Q: How does this starting nanobody sit on its target, an NTP pyrophosphohydrolase from Burkholderia?

Target: MKERATVLCRRGDRILLVARLHARWALPGGRPKPGESLSDAARRELAEETGLVCRNLRYLFRAAGKHKLHHVFLADLDAHAIARPSREIAHCAWFDRLVIASIDCSNPTPAIVELALDMTRIAPPVTFMIHVEAA

Nanobody: EVQLVESGGGVVQPGGSLRLSCAASGSTFILLSVYWYRQAAGIERELIATILGGGTIAYVDSVKGRFTISRDNSENTMYLQMNSLRAEDTGLYYCAAIFLLRVEWELYWGQGTLVTVSS

In silico complex, binder last:
Amino acid sequence: MKERATVLCRRGDRILLVARLHARWALPGGRPKPGESLSDAARRELAEETGLVCRNLRYLFRAAGKHKLHHVFLADLDAHAIARPSREIAHCAWFDRLVIASIDCSNPTPAIVELALDMTRIAPPVTFMIHVEAA
Amino acid sequence: EVQLVESGGGVVQPGGSLRLSCAASGSTFILLSVYWYRQAAGIERELIATILGGGTIAYVDSVKGRFTISRDNSENTMYLQMNSLRAEDTGLYYCAAIFLLRVEWELYWGQGTLVTVSS
Repeated sequence: MKERATVLCRRGDRILLVARLHARWALPGGRPKPGESLSDAARRELAEETGLVCRNLRYLFRAAGKHKLHHVFLADLDAHAIARPSREIAHCAWFDRLVIASIDCSNPTPAIVELALDMTRIAPPVTFMIHVEAA
Repeated sequence: EVQLVESGGGVVQPGGSLRLSCAASGSTFILLSVYWYRQAAGIERELIATILGGGTIAYVDSVKGRFTISRDNSENTMYLQMNSLRAEDTGLYYCAAIFLLRVEWELYWGQGTLVTVSS
């Protein structure tokens, strides 16, 4: 199963999504390089895809889909930081969490966003691994 | 206010089954996300299963294939069907839920129900 560092960026009630040209919206992220930690991959992919530099990352959970294991991080960003598409990313946009279900996202993205936002409210004491495509 | 009450815990032999219930009551609300957590002695509380607001169901590895989370919206009740129980499933089982009470999402916890798996 391929591992992916997946980054949730929050600005009030809005979440940052990215898209390649002609592709569905997804959370910023990517695979770690050989020898690279998942937190370092999260920082690198966020910067490479959006130009954003986070101050801190908080690990929330692992989410296992059919083909990918998402390591989900919450990024601590400056309130006025500006995302700009870079590398293979054609679009960056901030979406209200209430409209994410109506946006053309990759299948695991809406569920990962929903779970991640809930976890920031619950303040879980430990990290966990969960299978998002349950049943 | 909203209140969550678990029931259905008890003592069972390894390989047995239990069905936990979590009933929501109180003011007018919309039940969004449902969670089951468990806590064994000396260990931090761990998430085991969820039904998210969008309907996606998810489980942790240790219970996947053995436990089934479900909900009955007409009774505002959530369930955890636990099959093939093992000694390591012993612990306090908590439900938690996120409700939309007006324009705000609010988190509530139940009191816990004890599950003991022993021969």

A: Binder S33 and Y35 hydrogen-bond to D118 on a target helix, while Y37, L107 and W109 gather around target I122. CDR2 spans that helix and the strand containing target H131, and W105 in CDR3 rests against target R97 and R121. Numbering is sequential along each chain. All structures and binding effects here are computed, with no experimental test.

Q: Does T56I loosen the binder's hold?

A: Yes, the predicted hold is reduced. In CDR2, T56 lies against target A111 and V132. With isoleucine, no reliable pose emerges, perhaps because the larger side chain fits poorly there.

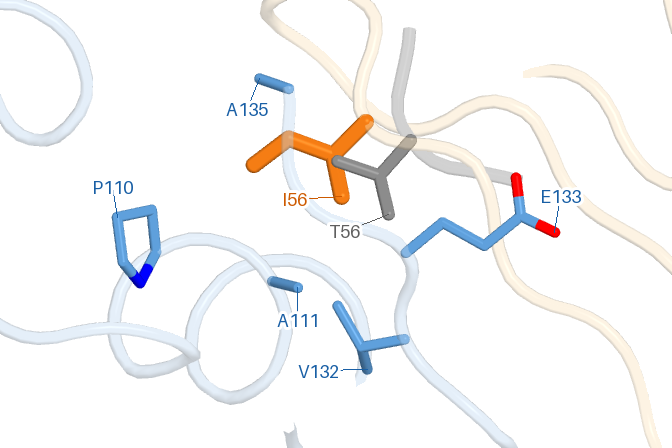
T56I near target A111 and V132, with the old side chain gray, the new one orange and target residues blue. Each close-up shows one of several predicted models, with close polar atoms joined by dashes; some don't hold up in repeat predictions, and the text doesn't count them.

Q: Which way does binding move with Y35L?

A: Sharply downward, as modelled. Y35 in CDR1 hydrogen-bonds to target D118 and touches M119 and I122. The leucine variant has no dependable pose, suggesting that the ring's reach or its hydroxyl matters.

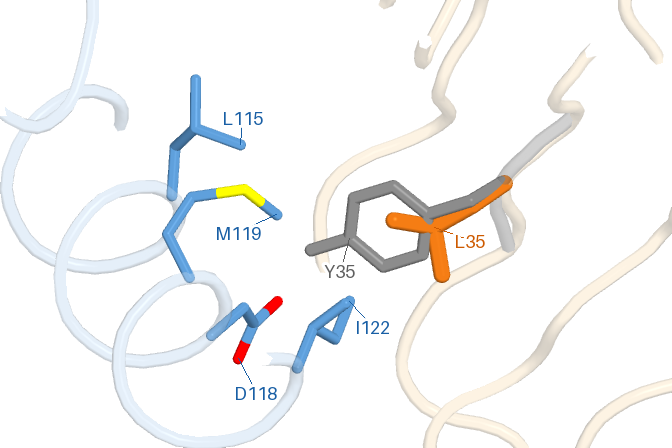
Y35L laid onto the baseline pose, beside target D118, M119 and I122.

Q: Is L52N a good or bad idea for binding?

A: Bad: predicted binding drops steeply. L52 in CDR2 nestles against A111, E114 and L115 on the target helix. Polar asparagine probably suits this largely greasy patch poorly, though the variant's placement is uncertain.

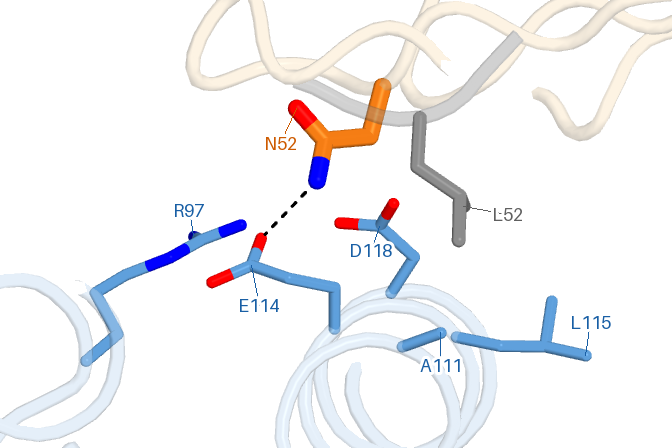
L52N beside target A111, E114 and L115.

Q: Does W105Q strengthen or weaken the complex?

A: It weakens the modelled complex. W105 lies against target R97 and R121, and its backbone hydrogen-bonds to R121. Glutamine lacks that broad ring, but without a trustworthy pose the cause stays open.

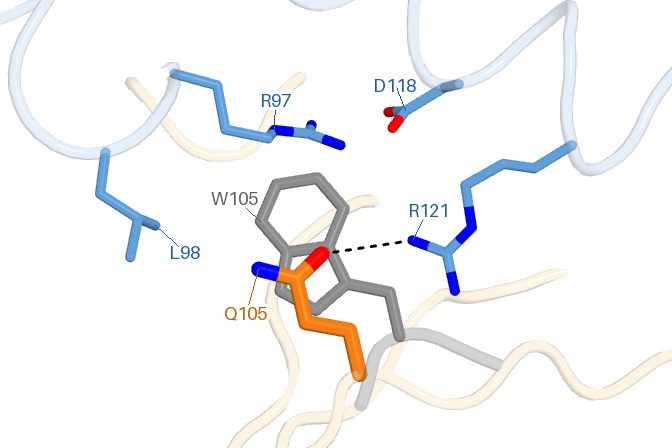
W105Q beside target R97 and R121.

Q: Does L52I retain less affinity than the baseline, still the starting design?

A: Yes, far less is predicted, and the pose is uncertain. Isoleucine is as greasy as leucine but branches nearer the backbone. Taken with L52N, this suggests that the patch around target L115 needs leucine's shape.

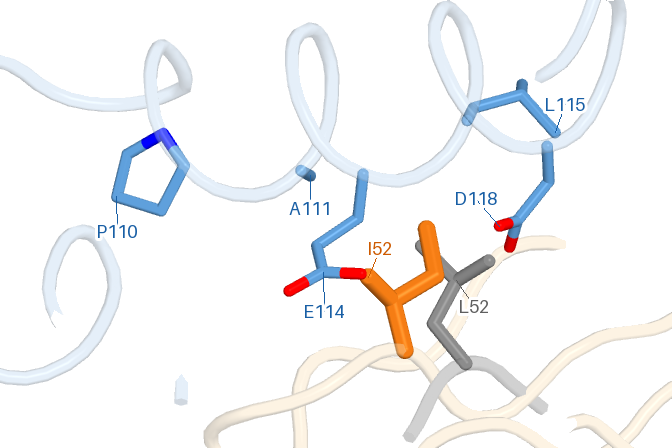
L52I beside target A111, E114 and L115.

Q: Does binding get worse or better with W105G?

A: Most likely neither, by prediction, so the baseline stays. Glycine keeps the backbone bond to target R121, while the ring contacts vanish and binder W109 leaves target I122. The ring thus seems dispensable, and its loss alone cannot explain W105Q.

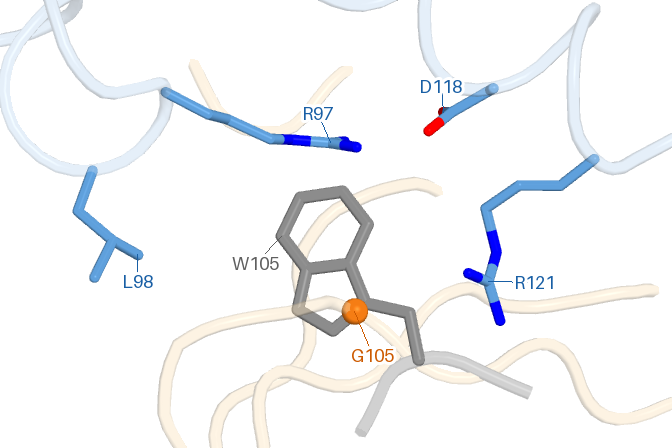
W105G beside target R97 and R121.

Q: Does Y59A reduce the hold on the target?

A: No, the predicted hold becomes much firmer, and this variant is the new baseline. Both residues make the same backbone-to-backbone hydrogen bond from CDR2 to target H131, so the contacts do not explain the gain.

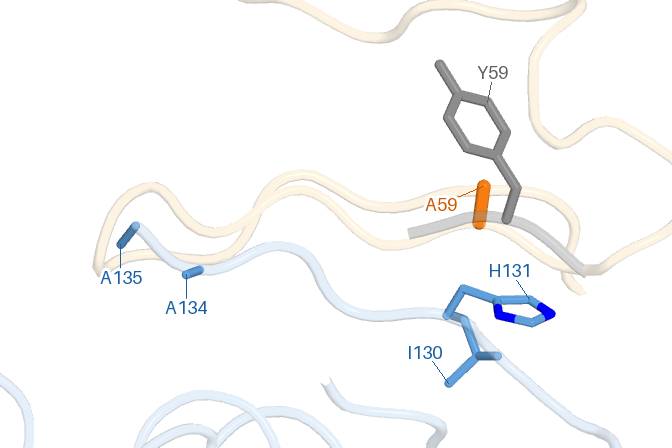
Y59A beside target I130 and H131.

Q: In which direction does G53H shift binding?

A: Downward, as computed. This CDR2 position keeps its backbone hydrogen bond to target E114, so the contacts offer no explanation. The loop may favor glycine's flexibility.

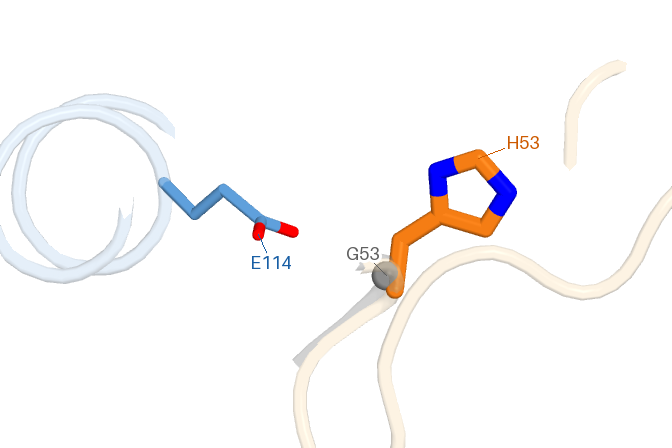
G53H beside target E114.

Q: And Y35K, good or bad for binding?

A: Bad, with a large predicted drop and no reliable pose. Lysine could in principle pair with target D118, but tyrosine both bonds to it and covers target L115, M119 and I122. As with Y35L, losing that combination is the likely cost.

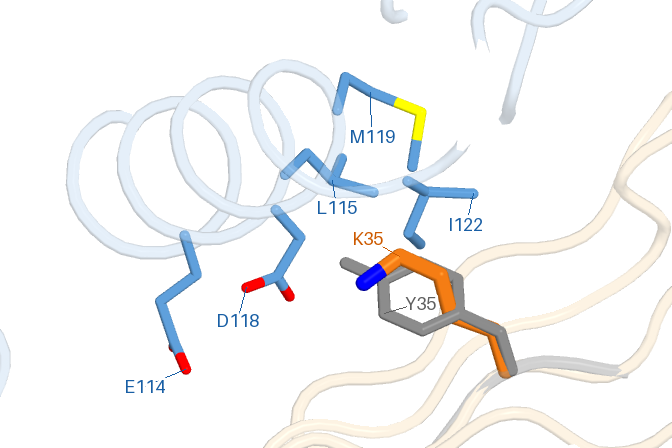
Y35K laid onto the baseline pose, beside target L115, D118, M119 and I122.

Q: Is the complex stronger or weaker with I57R?

A: Stronger, by prediction, and the mutation joins the baseline. The backbone bond between this CDR2 position and target E133 persists, and arginine now also lies against that glutamate. Their opposite charges plausibly help.

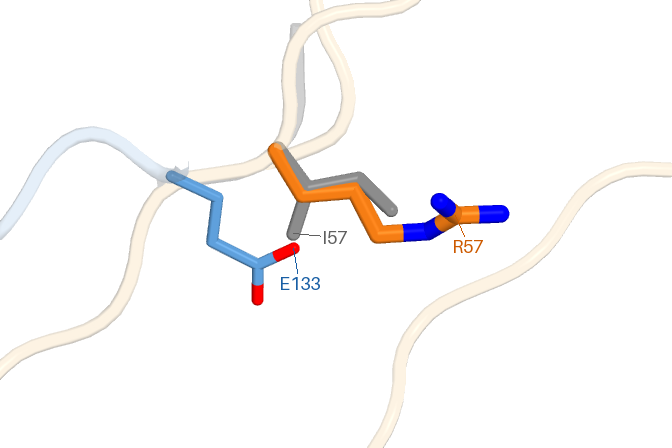
I57R beside target E133.

Q: Does R57S leave less affinity than this baseline has?

A: Yes, much less is expected. Serine preserves the backbone bond but gives up the packing against target E133, which suggests that arginine's reach and charge contribute.

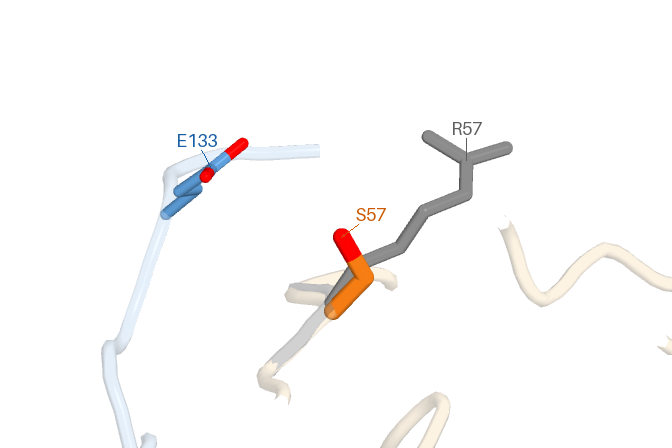
R57S beside target E133.

Q: Is binding better or worse with T56S?

A: Probably neither, as modelled, so T56 stays. Serine trades contact with target A111 for a hydrogen bond to the backbone of target A135. Binder L47 gains target I130, while binder R57 loses its packing against E133. These changes may cancel.

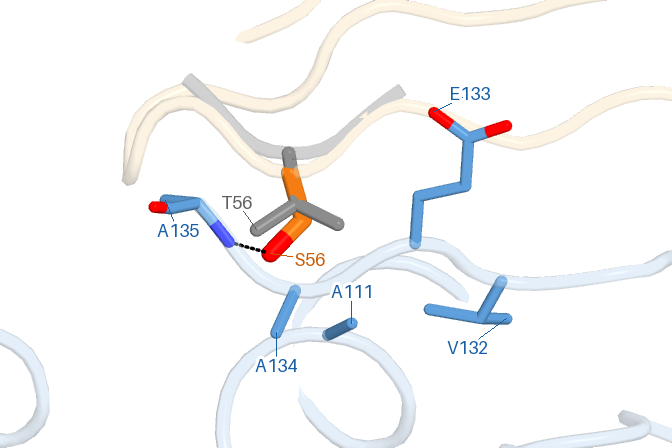
T56S near target A111, E133 and A135.

Q: Does A58N loosen the grip?

A: Yes, the predicted grip is far weaker. A58 in CDR2 tucks its methyl against I130 and V132 on the target strand. Asparagine may be too large and polar for that spot, and the variant cannot be placed with confidence.

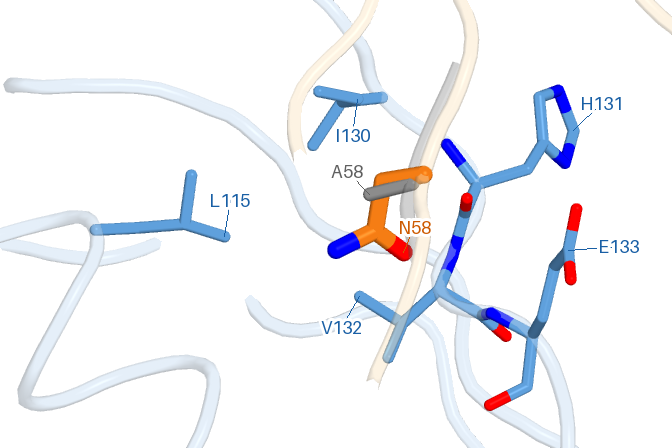
A58N laid onto the baseline pose, beside target I130 and V132.

Q: Which way does L107A take binding?

A: Upward in the prediction, and it is carried forward. In CDR3, alanine still touches target I122 and adds R121. Binder I98 gains target I122, W105 gains target L117 and L47 gains target I130, although T56 loses target A111. The smaller side chain may let CDR3 settle closer to the helix.

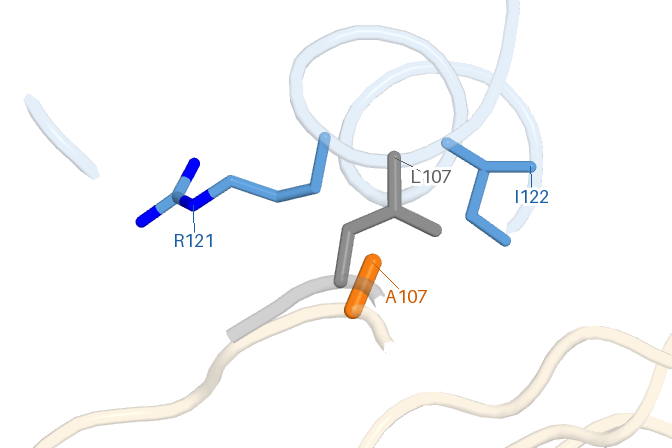
L107A beside target R121 and I122.

Q: Is G54A a good or bad idea?

A: Neither: predicted binding holds steady, and G54 stays. This CDR2 position exchanges its backbone hydrogen bond to target E114 for contact with target A101, apparently an even trade.

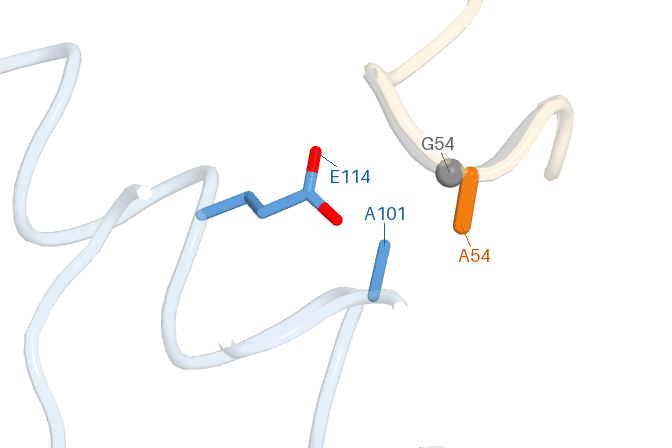
G54A beside target A101 and E114.

Q: Does A59Y strengthen or weaken the complex?

A: It does neither in the model, so A59 stays. Tyrosine keeps the backbone bond to target H131 and adds contact with target E133. Given the large earlier effect of Y59A, this position seems to depend on its context, which now includes binder R57 and A107.

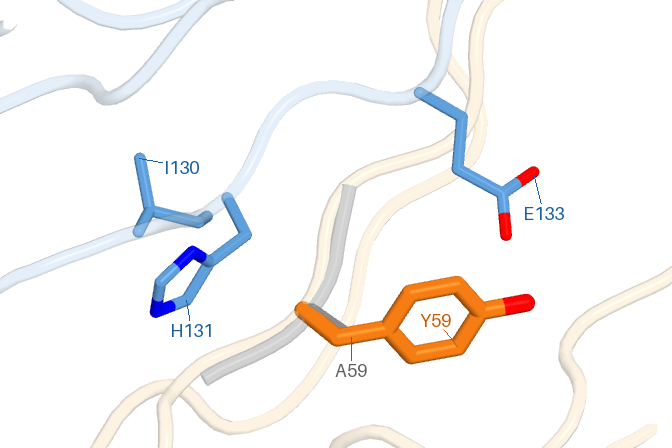
A59Y beside target H131 and E133.

Q: Which design comes out best overall?

A: The I57R+Y59A+L107A variant, predicted to bind far better than the start. In its confidently modelled interface, binder R57 forms a salt bridge with target E133.

Its sequence: EVQLVESGGGVVQPGGSLRLSCAASGSTFILLSVYWYRQAAGIERELIATILGGGTRAAVDSVKGRFTISRDNSENTMYLQMNSLRAEDTGLYYCAAIFLLRVEWEAYWGQGTLVTVSS

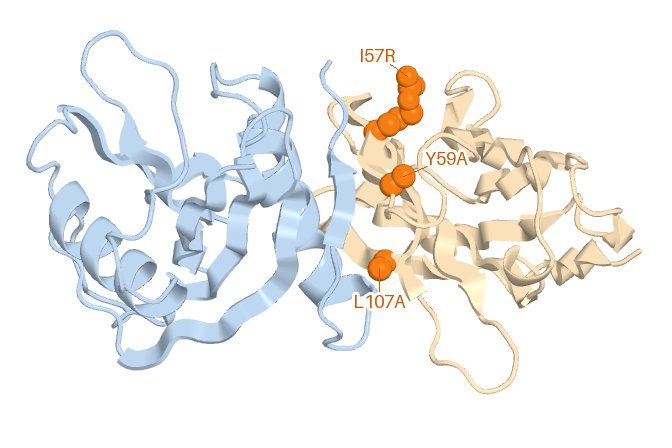
The whole final complex, with the target pale blue, the binder pale orange and the side chains of I57R+Y59A+L107A as orange spheres.

Q: What does this target want from a binder?

A: Against the target helix, the predictions favor tyrosine at binder position 35, bonding to D118 while covering its hydrophobic neighbors, and leucine at 52, fitting against A111 and L115. Along the target strand and just beyond, they favor a small nonpolar alanine at binder 58, backbone pairing at 57 and 59, and arginine at 57 to meet target E133. Alanine suits binder 107 beside target R121 and I122, whereas its advantage at 59 depends on context.

The predictions argue against leucine or lysine at binder 35, asparagine or even isoleucine at 52, serine at 57 and asparagine at 58. They also disfavor, less severely, added bulk at 53 or 56 and glutamine at 105, although glycine is tolerated at 105.